# Reading a minibinder interface, mutant by mutant

The target is a DUF6197 family protein from Streptomyces, possibly a single domain of it. The binder is a helical minibinder of 90 residues.

Target sequence: MTTVSPEQTASILTASADYIETHGWHQGSLRNPNGAVCAMGAITTIAPPDANRQTSAAERVALAALARYLDLKPEPGDTSPIAMNPGLLVSAWNDDAEDADQVITAMRHTAKDLLGGAQ

Starting binder: MKLEERIDRLIERFARGEISPKSFVAELKRIVDEYPDLLEAVSEFGRSLRRYFSDPANPRAASRLQYVLYFWASDEITDDDLDEVLEELL

Co-folded model of the target and the binder:
């Protein structure tokens, strides 16, 4: 079982925010032809997949931490077997965000919140 | 035929109702296995999905399906879960 520390999770979220700031923010898909990414796309890029193409534990924990910080919930009436998937919740939130600053700030604040208990 | 063209034609056939969801999933898995980068494969899916699954009543449908395909391709959701999502689109 892979254990992902709050420090590793915060590092991923911080690097993901920096990635969006550098490469551009995107809505409606994971990445556009110019290399801009949504929140999920950034985290996926920073936290590469495990062997066998599975989503890495680091990626899963980072998506869950961001979803939890934002208190994301599925749409009312969504009965999909995947409605509670943190990556899908984060992606939907990203696509409703007003601008890149909302996404970047949320990632950086989640990272800071994770490290706030380190003392 | 380039992998991008295979994706586009497969998604077009599915949108036209020419193949079943189970056949679509099987063909997608074969194509995904040929891509070296999962994010690249799913990005190509998204481009074709937006072309063939435009729906004014559900403008986020193509984006949602692209995100679902990412998690399916990374083994986070099952073939049966994907099949169920696809049937909801139809």
């Amino acid at each position: 079982m892979t254990t992902v520390s709050p420090e590793q999770t915060a590092s991923i979220l911080t690097a993901s925010a920096d990635y969006i700031e550098t490469h551009g923010w995107h809505q409606g898909s994971l990445r556009n032809p110019n290399g801009a990414v949504c929140a999920m796309g950034a985290i996926t890029t920073i936290a590469p997949p495990d062997a066998n193409r599975q989503t890495s534990a680091a990626e899963r924990v980072a998506l869950a931490a961001l979803a939890r910080y934002l208190d994301l919930k599925p749409e009312p009436g969504d009965t999909s077997p995947i409605a509670m998937n943190p990556g899908l919740l984060v992606s939907a939130w990203n696509d409703d965000a007003e601008d890149a600053d909302q996404v970047i700030t949320a990632m950086r604040h989640t990272a800071k919140d994770l490290l706030g208990g380190a003392q | 035929m380039k992998l991008e063209e295979r994706i586009d034609r497969l998604i077009e056939r599915f949108a036209r109702g020419e193949i079943s969801p189970k056949s679509f999933v099987a063909e997608l898995k074969r194509i995904v296995d040929e891509y070296p980068d999962l994010l690249e494969a799913v990005s190509e899916f998204g481009r074709s999905l937006r072309r063939y699954f435009s729906d004014p009543a559900n403008p986020r449908a193509a984006s949602r399906l692209q995100y679902v395909l990412y998690f399916w391709a990374s083994d986070e959701i099952t073939d049966d879960d994907l099949d169920e999502v696809l049937e909801e689109l139809l």

On the target, the site combines helix residues such as Met40, Leu88 and Asp95 with loops that carry Gly28 to Arg31, Pro49 to Thr55, and Asp78 to Asn85. All structures and binding effects described here are computed predictions, not measurements.

Every mutation is in the binder. Each mutant is made from, and compared with, the best design so far, called the reference.

## The central helix and the rim

Mutant 1 combines Tyr67→Gln and Glu76→His. Tyr67, on binder helix 4, hydrogen-bonds to the target's Asp95 and Ser29 backbone and packs against its Leu30 and Ser91. Glu76, in a loop, forms a salt bridge with target Arg60. What change in affinity results?

Prediction: Affinity falls. The mutant cannot be placed on the target with confidence. Losing either the ring or the charge could be responsible.

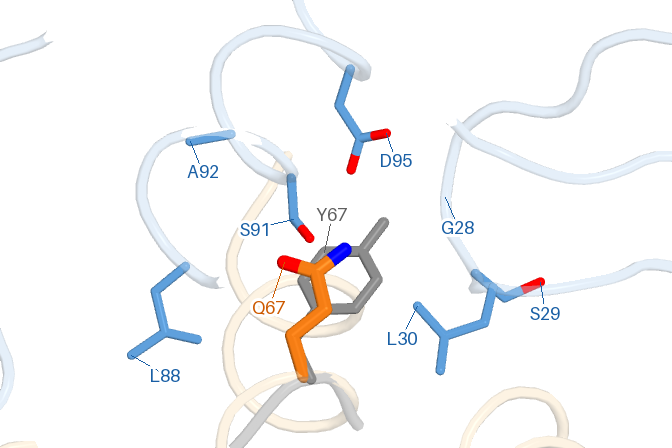
Tyr67→Gln near target Ser29, Leu30 and Asp95, with the old side chain gray, the new one orange and target residues blue. These views use one predicted model apiece and draw its polar contacts as dashes; some don't hold up in repeat predictions, and the text doesn't count them.

Mutant 2 carries Glu88→Gln on helix 5, where the glutamate only grazes target Ser80. How would you describe the impact on binding?

Prediction: Negligible, most likely. Glutamine grazes the same serine, suggesting that the charge matters little here.

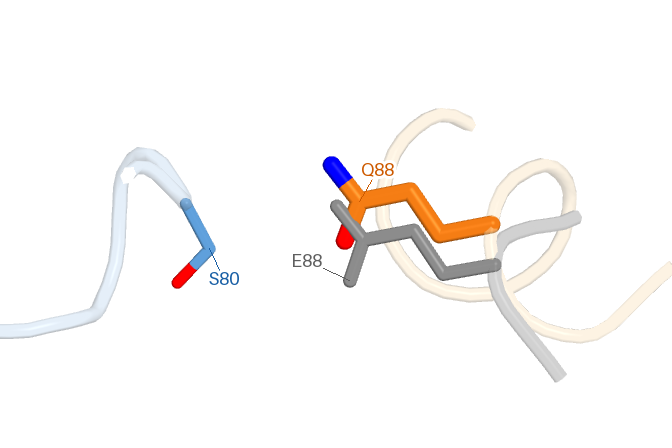
Glu88→Gln beside target Ser80.

Mutant 3 carries Ser43→Gly on helix 3, where the serine brushes target Arg31. How would binding shift?

Prediction: It would probably not shift. Glycine makes no lasting contact, and the serine apparently had little to lose.

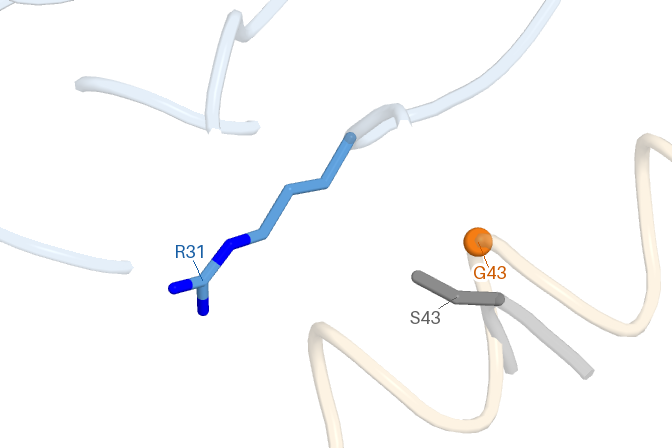
Ser43→Gly beside target Arg31.

Mutant 4 pairs Leu38→Gly with Arg60→Val. Leu38, on helix 3, just reaches target Arg53. The binder's Arg60, on helix 4, forms a salt bridge with target Asp96 and a hydrogen bond to the target's Asp95 backbone. Could these mutations tighten the hold?

Prediction: No, a looser hold. No reliable binding arrangement emerges. Valine cannot pair with an acid and glycine may loosen the helix, so either could contribute.

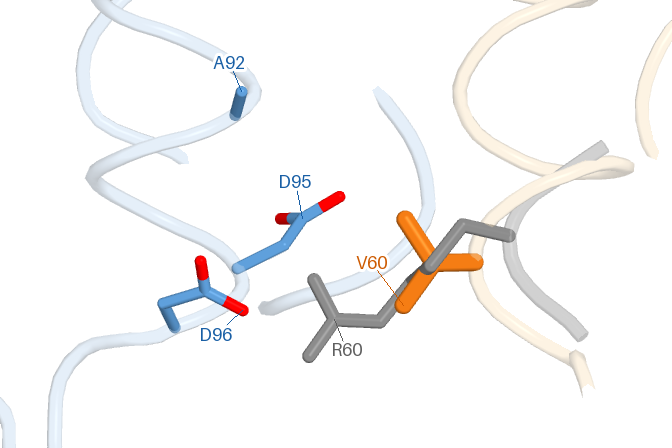
Arg60→Val near target Ala92, Asp95 and Asp96.

## Helices 2 and 3

Mutant 5 carries Val32→Glu on helix 2. The valine's backbone hydrogen-bonds to target Arg53. What happens to affinity?

Prediction: Affinity falls, and the binder's placement becomes uncertain. A backbone bond does not explain a side-chain preference, but glutamate may disturb the binder's own packing.

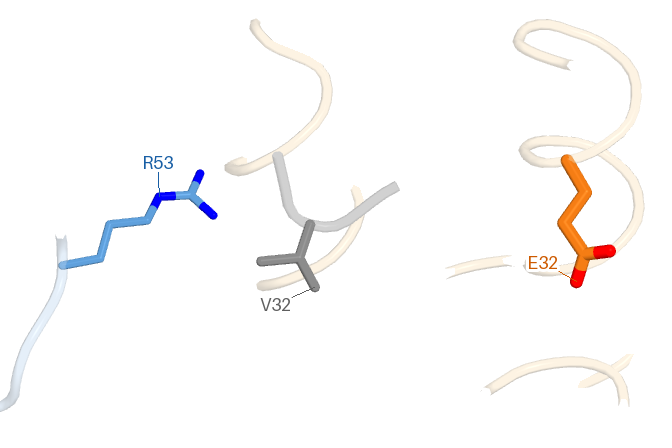
Val32→Glu, laid onto the reference's pose, beside target Arg53.

Mutant 6 carries Leu39→Ile on helix 3. The leucine rests against target Leu30 and Arg31. What is the impact on binding?

Prediction: Positive, most likely. Isoleucine keeps both partners and adds target Thr44, while the binder's contacts around target Thr55 rearrange. Branching nearer the backbone may fit this surface better. This mutant becomes the reference.

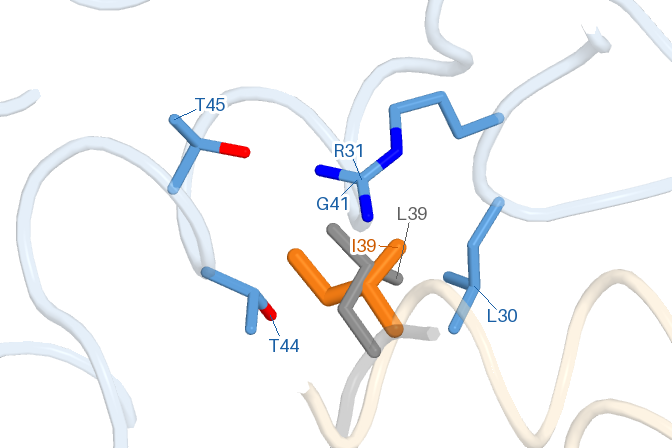
Leu39→Ile among target Leu30, Arg31 and Thr44.

Mutant 7 combines Ser43→Asp and Asp80→Glu. Ser43 now hydrogen-bonds to the backbone of target Arg31, while Asp80, on helix 5, has no regular partner on the target. How would binding shift?

Prediction: It would probably strengthen greatly. Asp43 forms a salt bridge with target Arg31, which loses its bridge to binder Asp37. Binder Leu38 and Ile39 settle against target Pro49, with Ile39 leaving target Leu30 and Arg31. Glu80 stays out of contact, so the new charge pair is the likelier cause, though neither mutation is tested alone. Both pass into the new reference.

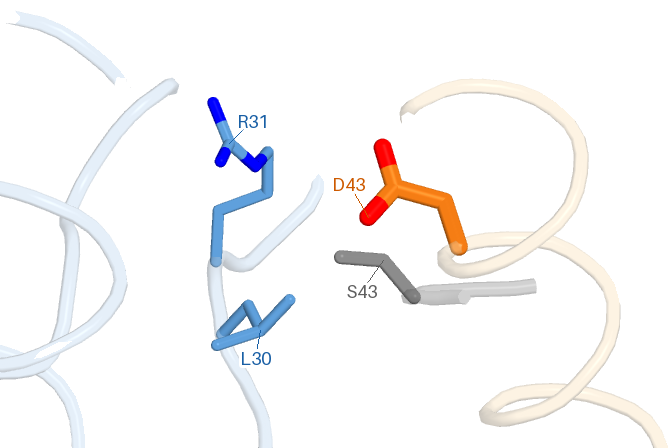
Ser43→Asp beside target Leu30 and Arg31.

## Along helix 4

Mutant 8 carries Tyr67→Phe. The tyrosine packs against target Leu30, Met40 and Ser91, and hydrogen-bonds to the target's Asp95 and Ser29 backbone. Could this give a tighter hold?

Prediction: No, a much looser hold. Phenylalanine keeps most of the packing and reaches target Cys38, but both hydrogen bonds disappear. The two residues differ only by a hydroxyl, so this position seems to need a polar tip on its ring.

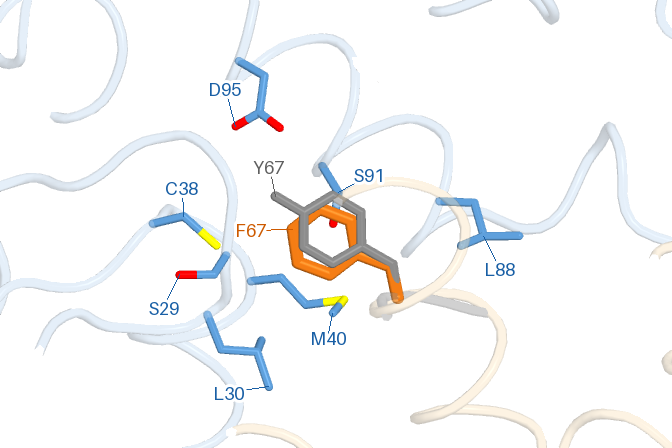
Tyr67→Phe among target Ser29, Leu30, Met40 and Asp95.

Mutant 9 carries Ser74→Phe at the end of helix 4, where the serine now touches only target Gln54. How does affinity change?

Prediction: Affinity rises. Phenylalanine lies against target Pro49, Arg53 and Gln54, and its backbone hydrogen-bonds to that of target Thr55. Elsewhere, binder Gln66 gains a bond to the target's Leu30 backbone. A broad ring probably covers loop surface that serine leaves bare. The reference now includes Phe74.

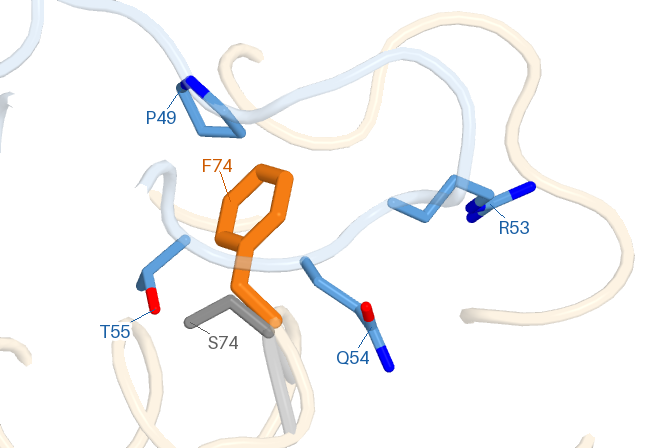
Ser74→Phe near target Pro49, Arg53, Gln54 and Thr55.

Mutant 10 carries Phe74→Thr, replacing the ring that lies on target Pro49, Arg53 and Gln54. How would you describe the impact?

Prediction: Strongly negative, most likely. Threonine touches the same residues and target Thr55, but the backbone bond to Thr55 is gone. Its small side chain presumably covers them less fully.

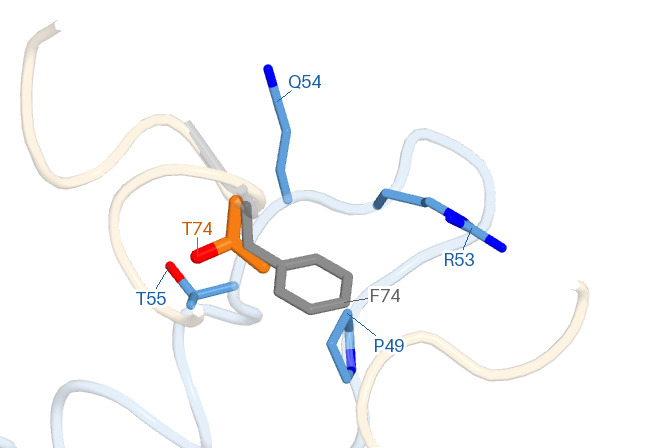
Phe74→Thr near target Pro49, Arg53, Gln54 and Thr55.

Mutant 11 carries Phe74→Met, at the same ring against the same target loop. How would binding shift?

Prediction: It would likely weaken sharply. Methionine has the same partners as threonine and also lacks the backbone bond. A long hydrophobic chain seems insufficient, which points to the value of a flat, rigid ring.

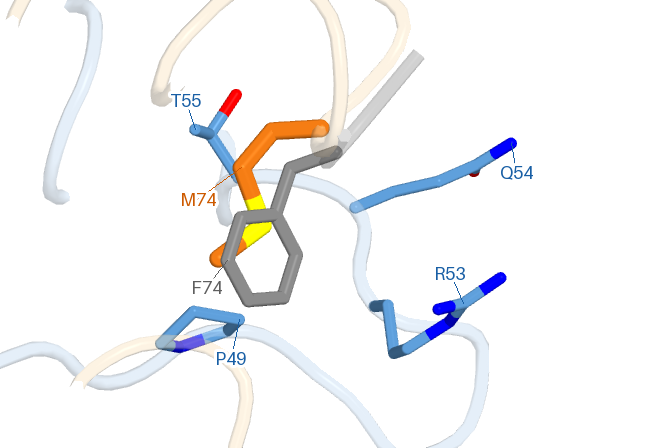
Phe74→Met near target Pro49, Arg53, Gln54 and Thr55.

## The rim and the hydrophobic patch

Mutant 12 carries Glu88→Asn. The glutamate still only skims target Ser80. Could this tighten the hold?

Prediction: No, a looser hold. Asparagine loses that faint touch, and distant binder Gln66 loses its bond to target Leu30. The local contact explains little. Since glutamine is tolerated, asparagine's poorer fit in helices may be the cause.

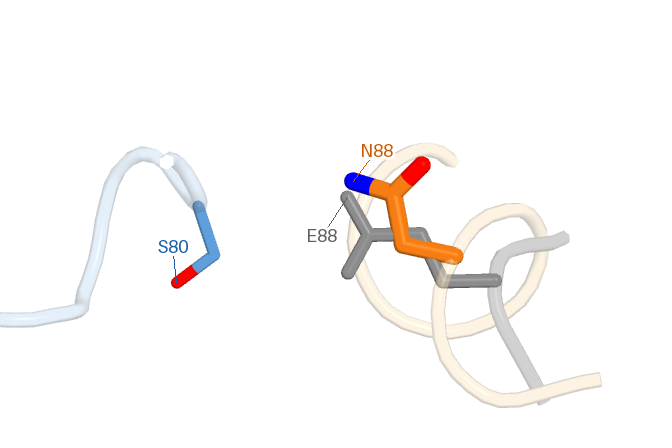
Glu88→Asn beside target Ser80.

Mutant 13 carries Phe71→Glu on helix 4. The ring sits among target Met40, Thr55, Leu63, Asn85, Gly87 and Leu88. What change in affinity follows?

Prediction: Affinity falls. Glutamate gains a salt bridge with target Arg60 and a hydrogen bond to target Asn85, but gives up packing on Met40, Thr55, Leu63 and Gly87. The polar bonds apparently cannot repay the loss of hydrophobic burial.

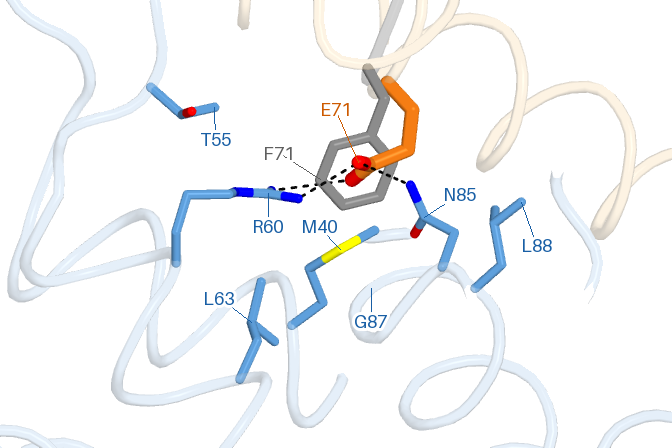
Phe71→Glu among target Met40, Arg60, Leu63, Asn85 and Leu88.

## Helix 4 and the loop that follows

Mutant 14 combines Arg60→Leu and Ser63→Tyr. Binder Arg60 packs on target Asp95 and pairs with target Asp96, while Ser63 hydrogen-bonds to the backbone of target Gly28. What is the impact on binding?

Prediction: Strongly negative, most likely. The model finds no dependable way to seat this binder. Leucine removes a charge pair and tyrosine may crowd the target's backbone, but the effects cannot be separated.

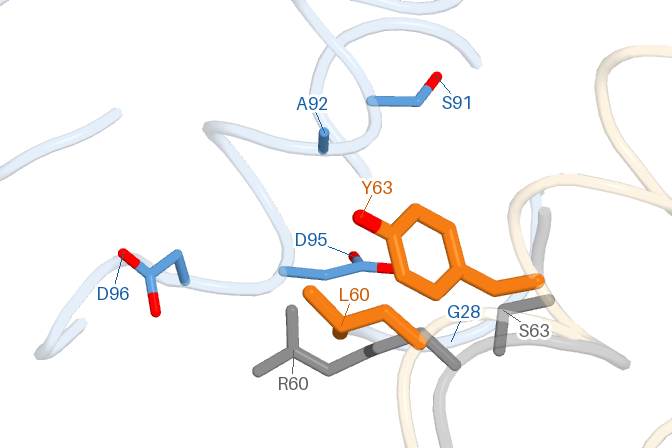
Ser63→Tyr and Arg60→Leu near target Gly28, Asp95 and Asp96.

Mutant 15 combines Arg60→Lys and Phe74→Thr. The arginine meets target Asp95 and Asp96, and the ring covers target Pro49, Arg53 and Gln54. How would binding shift?

Prediction: It would likely weaken a great deal. Lysine keeps the salt bridge but not the packing on Asp95, and threonine again touches the loop. Phe74→Thr alone brings a large predicted loss, so this says little about lysine.

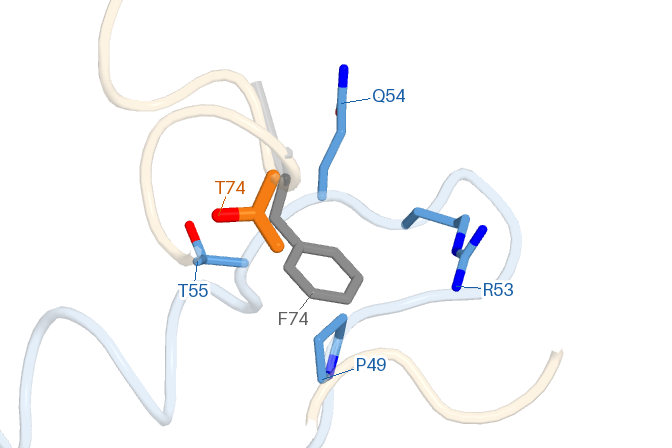
Phe74→Thr, from the mutant that also carries Arg60→Lys, near target Pro49, Arg53, Gln54 and Thr55.

Mutant 16 combines Leu69→Ile and Phe74→Thr. Leu69, on helix 4, makes no sustained target contact, whereas Phe74 rests on the target's Pro49 to Thr55 loop. Could this pair give a tighter hold?

Prediction: No, a looser hold, though the drop is milder than with threonine alone. Ile69 also stays clear of the target, so any cushioning is probably indirect. This time Thr74 keeps the backbone bond to target Thr55 and adds a further hydrogen bond to it. Even so, these bonds do not appear to replace the ring.

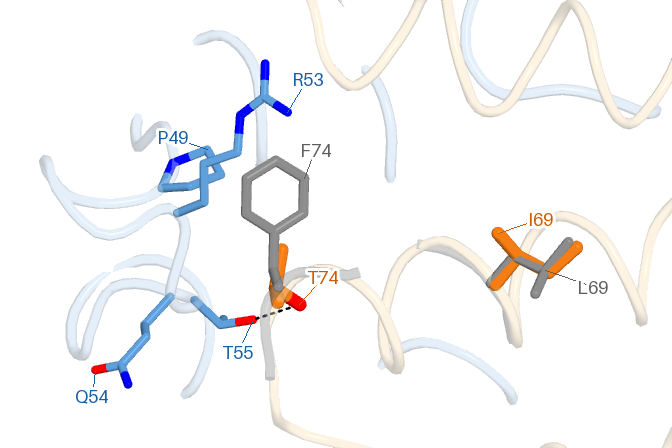
Phe74→Thr and Leu69→Ile, with target Pro49, Arg53, Gln54 and Thr55.

Mutant 17 combines Arg64→His and Asp75→Gly. Arg64, on helix 4, forms a salt bridge with target Asp78, and Asp75, in the following loop, hydrogen-bonds to target Gln54. What happens to affinity?

Prediction: Affinity holds steady. Histidine merely brushes target Ile82, and glycine has no stable contact. The lost bonds may be worth little in competition with water, or new packing on target Leu30 and Thr55 may offset them. The reference is unchanged.

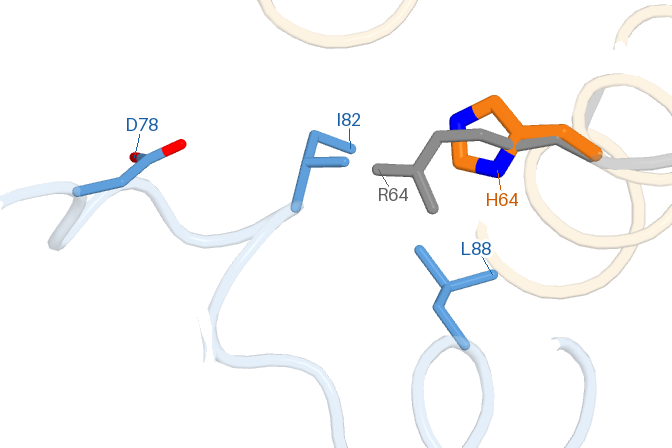
Arg64→His near target Asp78, Ile82 and Leu88.

Mutant 18 combines Phe71→Val and Glu76→Gln. Phe71 fills the patch around target Met40, Leu63 and Leu88. Glu76 hydrogen-bonds to target Thr55 and Asn85 and lies against target Arg60. How would you describe the impact?

Prediction: Negative, most likely. Valine reaches only Met40 and Leu88, while glutamine keeps the hydrogen bonds but leaves Arg60. An underfilled patch is a plausible cause, although the lost charge may contribute.

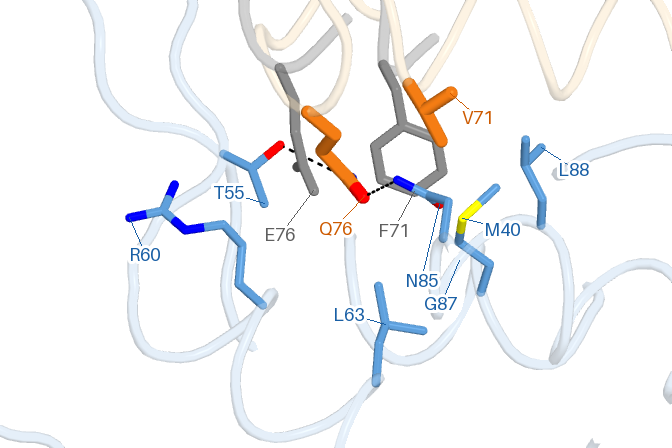
Phe71→Val and Glu76→Gln near target Met40, Thr55, Arg60, Leu63, Asn85 and Leu88.

## The whole interface

The best design is mutant 9, which carries Leu39→Ile, Ser43→Asp, Ser74→Phe and Asp80→Glu. It is predicted to bind far better than the starting design, with a confidently modelled interface.

Final binder: MKLEERIDRLIERFARGEISPKSFVAELKRIVDEYPDLIEAVDEFGRSLRRYFSDPANPRAASRLQYVLYFWAFDEITDEDLDEVLEELL

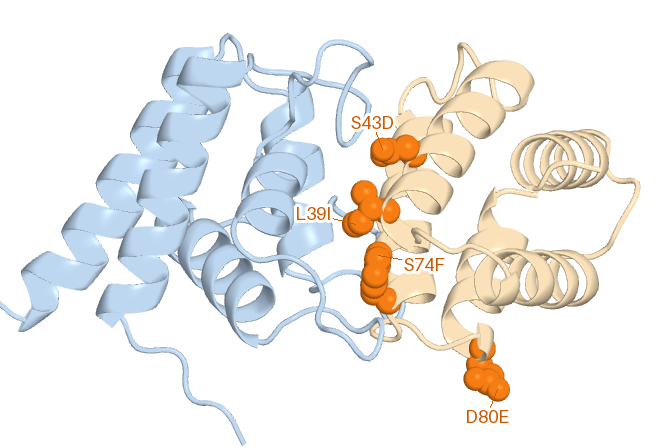
The final complex, with the target pale blue, the binder pale orange and the side chains that differ from the start as orange spheres.

The predictions favor aromatic side chains along binder helix 4. Tyr67 offers both a ring and a hydroxyl to the region of target Ser29 and Asp95. Phe71 fills the hydrophobic patch at target Met40, Leu63 and Leu88, and Phe74 covers target Pro49, Arg53 and Gln54. Tyr70 also packs on target Met40 and bonds to target Glu59, but no mutant tests it.

Around this core, they favor isoleucine at binder position 39 and probably an acid at 43, facing target Arg31. Keeping the binder's Arg60 opposite target Asp96 and its small Ser63 against target Gly28 looks prudent, though neither is changed alone. Binder Arg64 and Asp75 can be replaced together at little predicted cost.

The predictions disfavor removing the hydroxyl at binder position 67, placing a charge or probably a small residue at 71, and exchanging the ring at 74 for threonine or methionine. They also argue against glutamate at 32 and asparagine at 88, where the side chain may matter more to the binder's own fold than to its contacts with the target.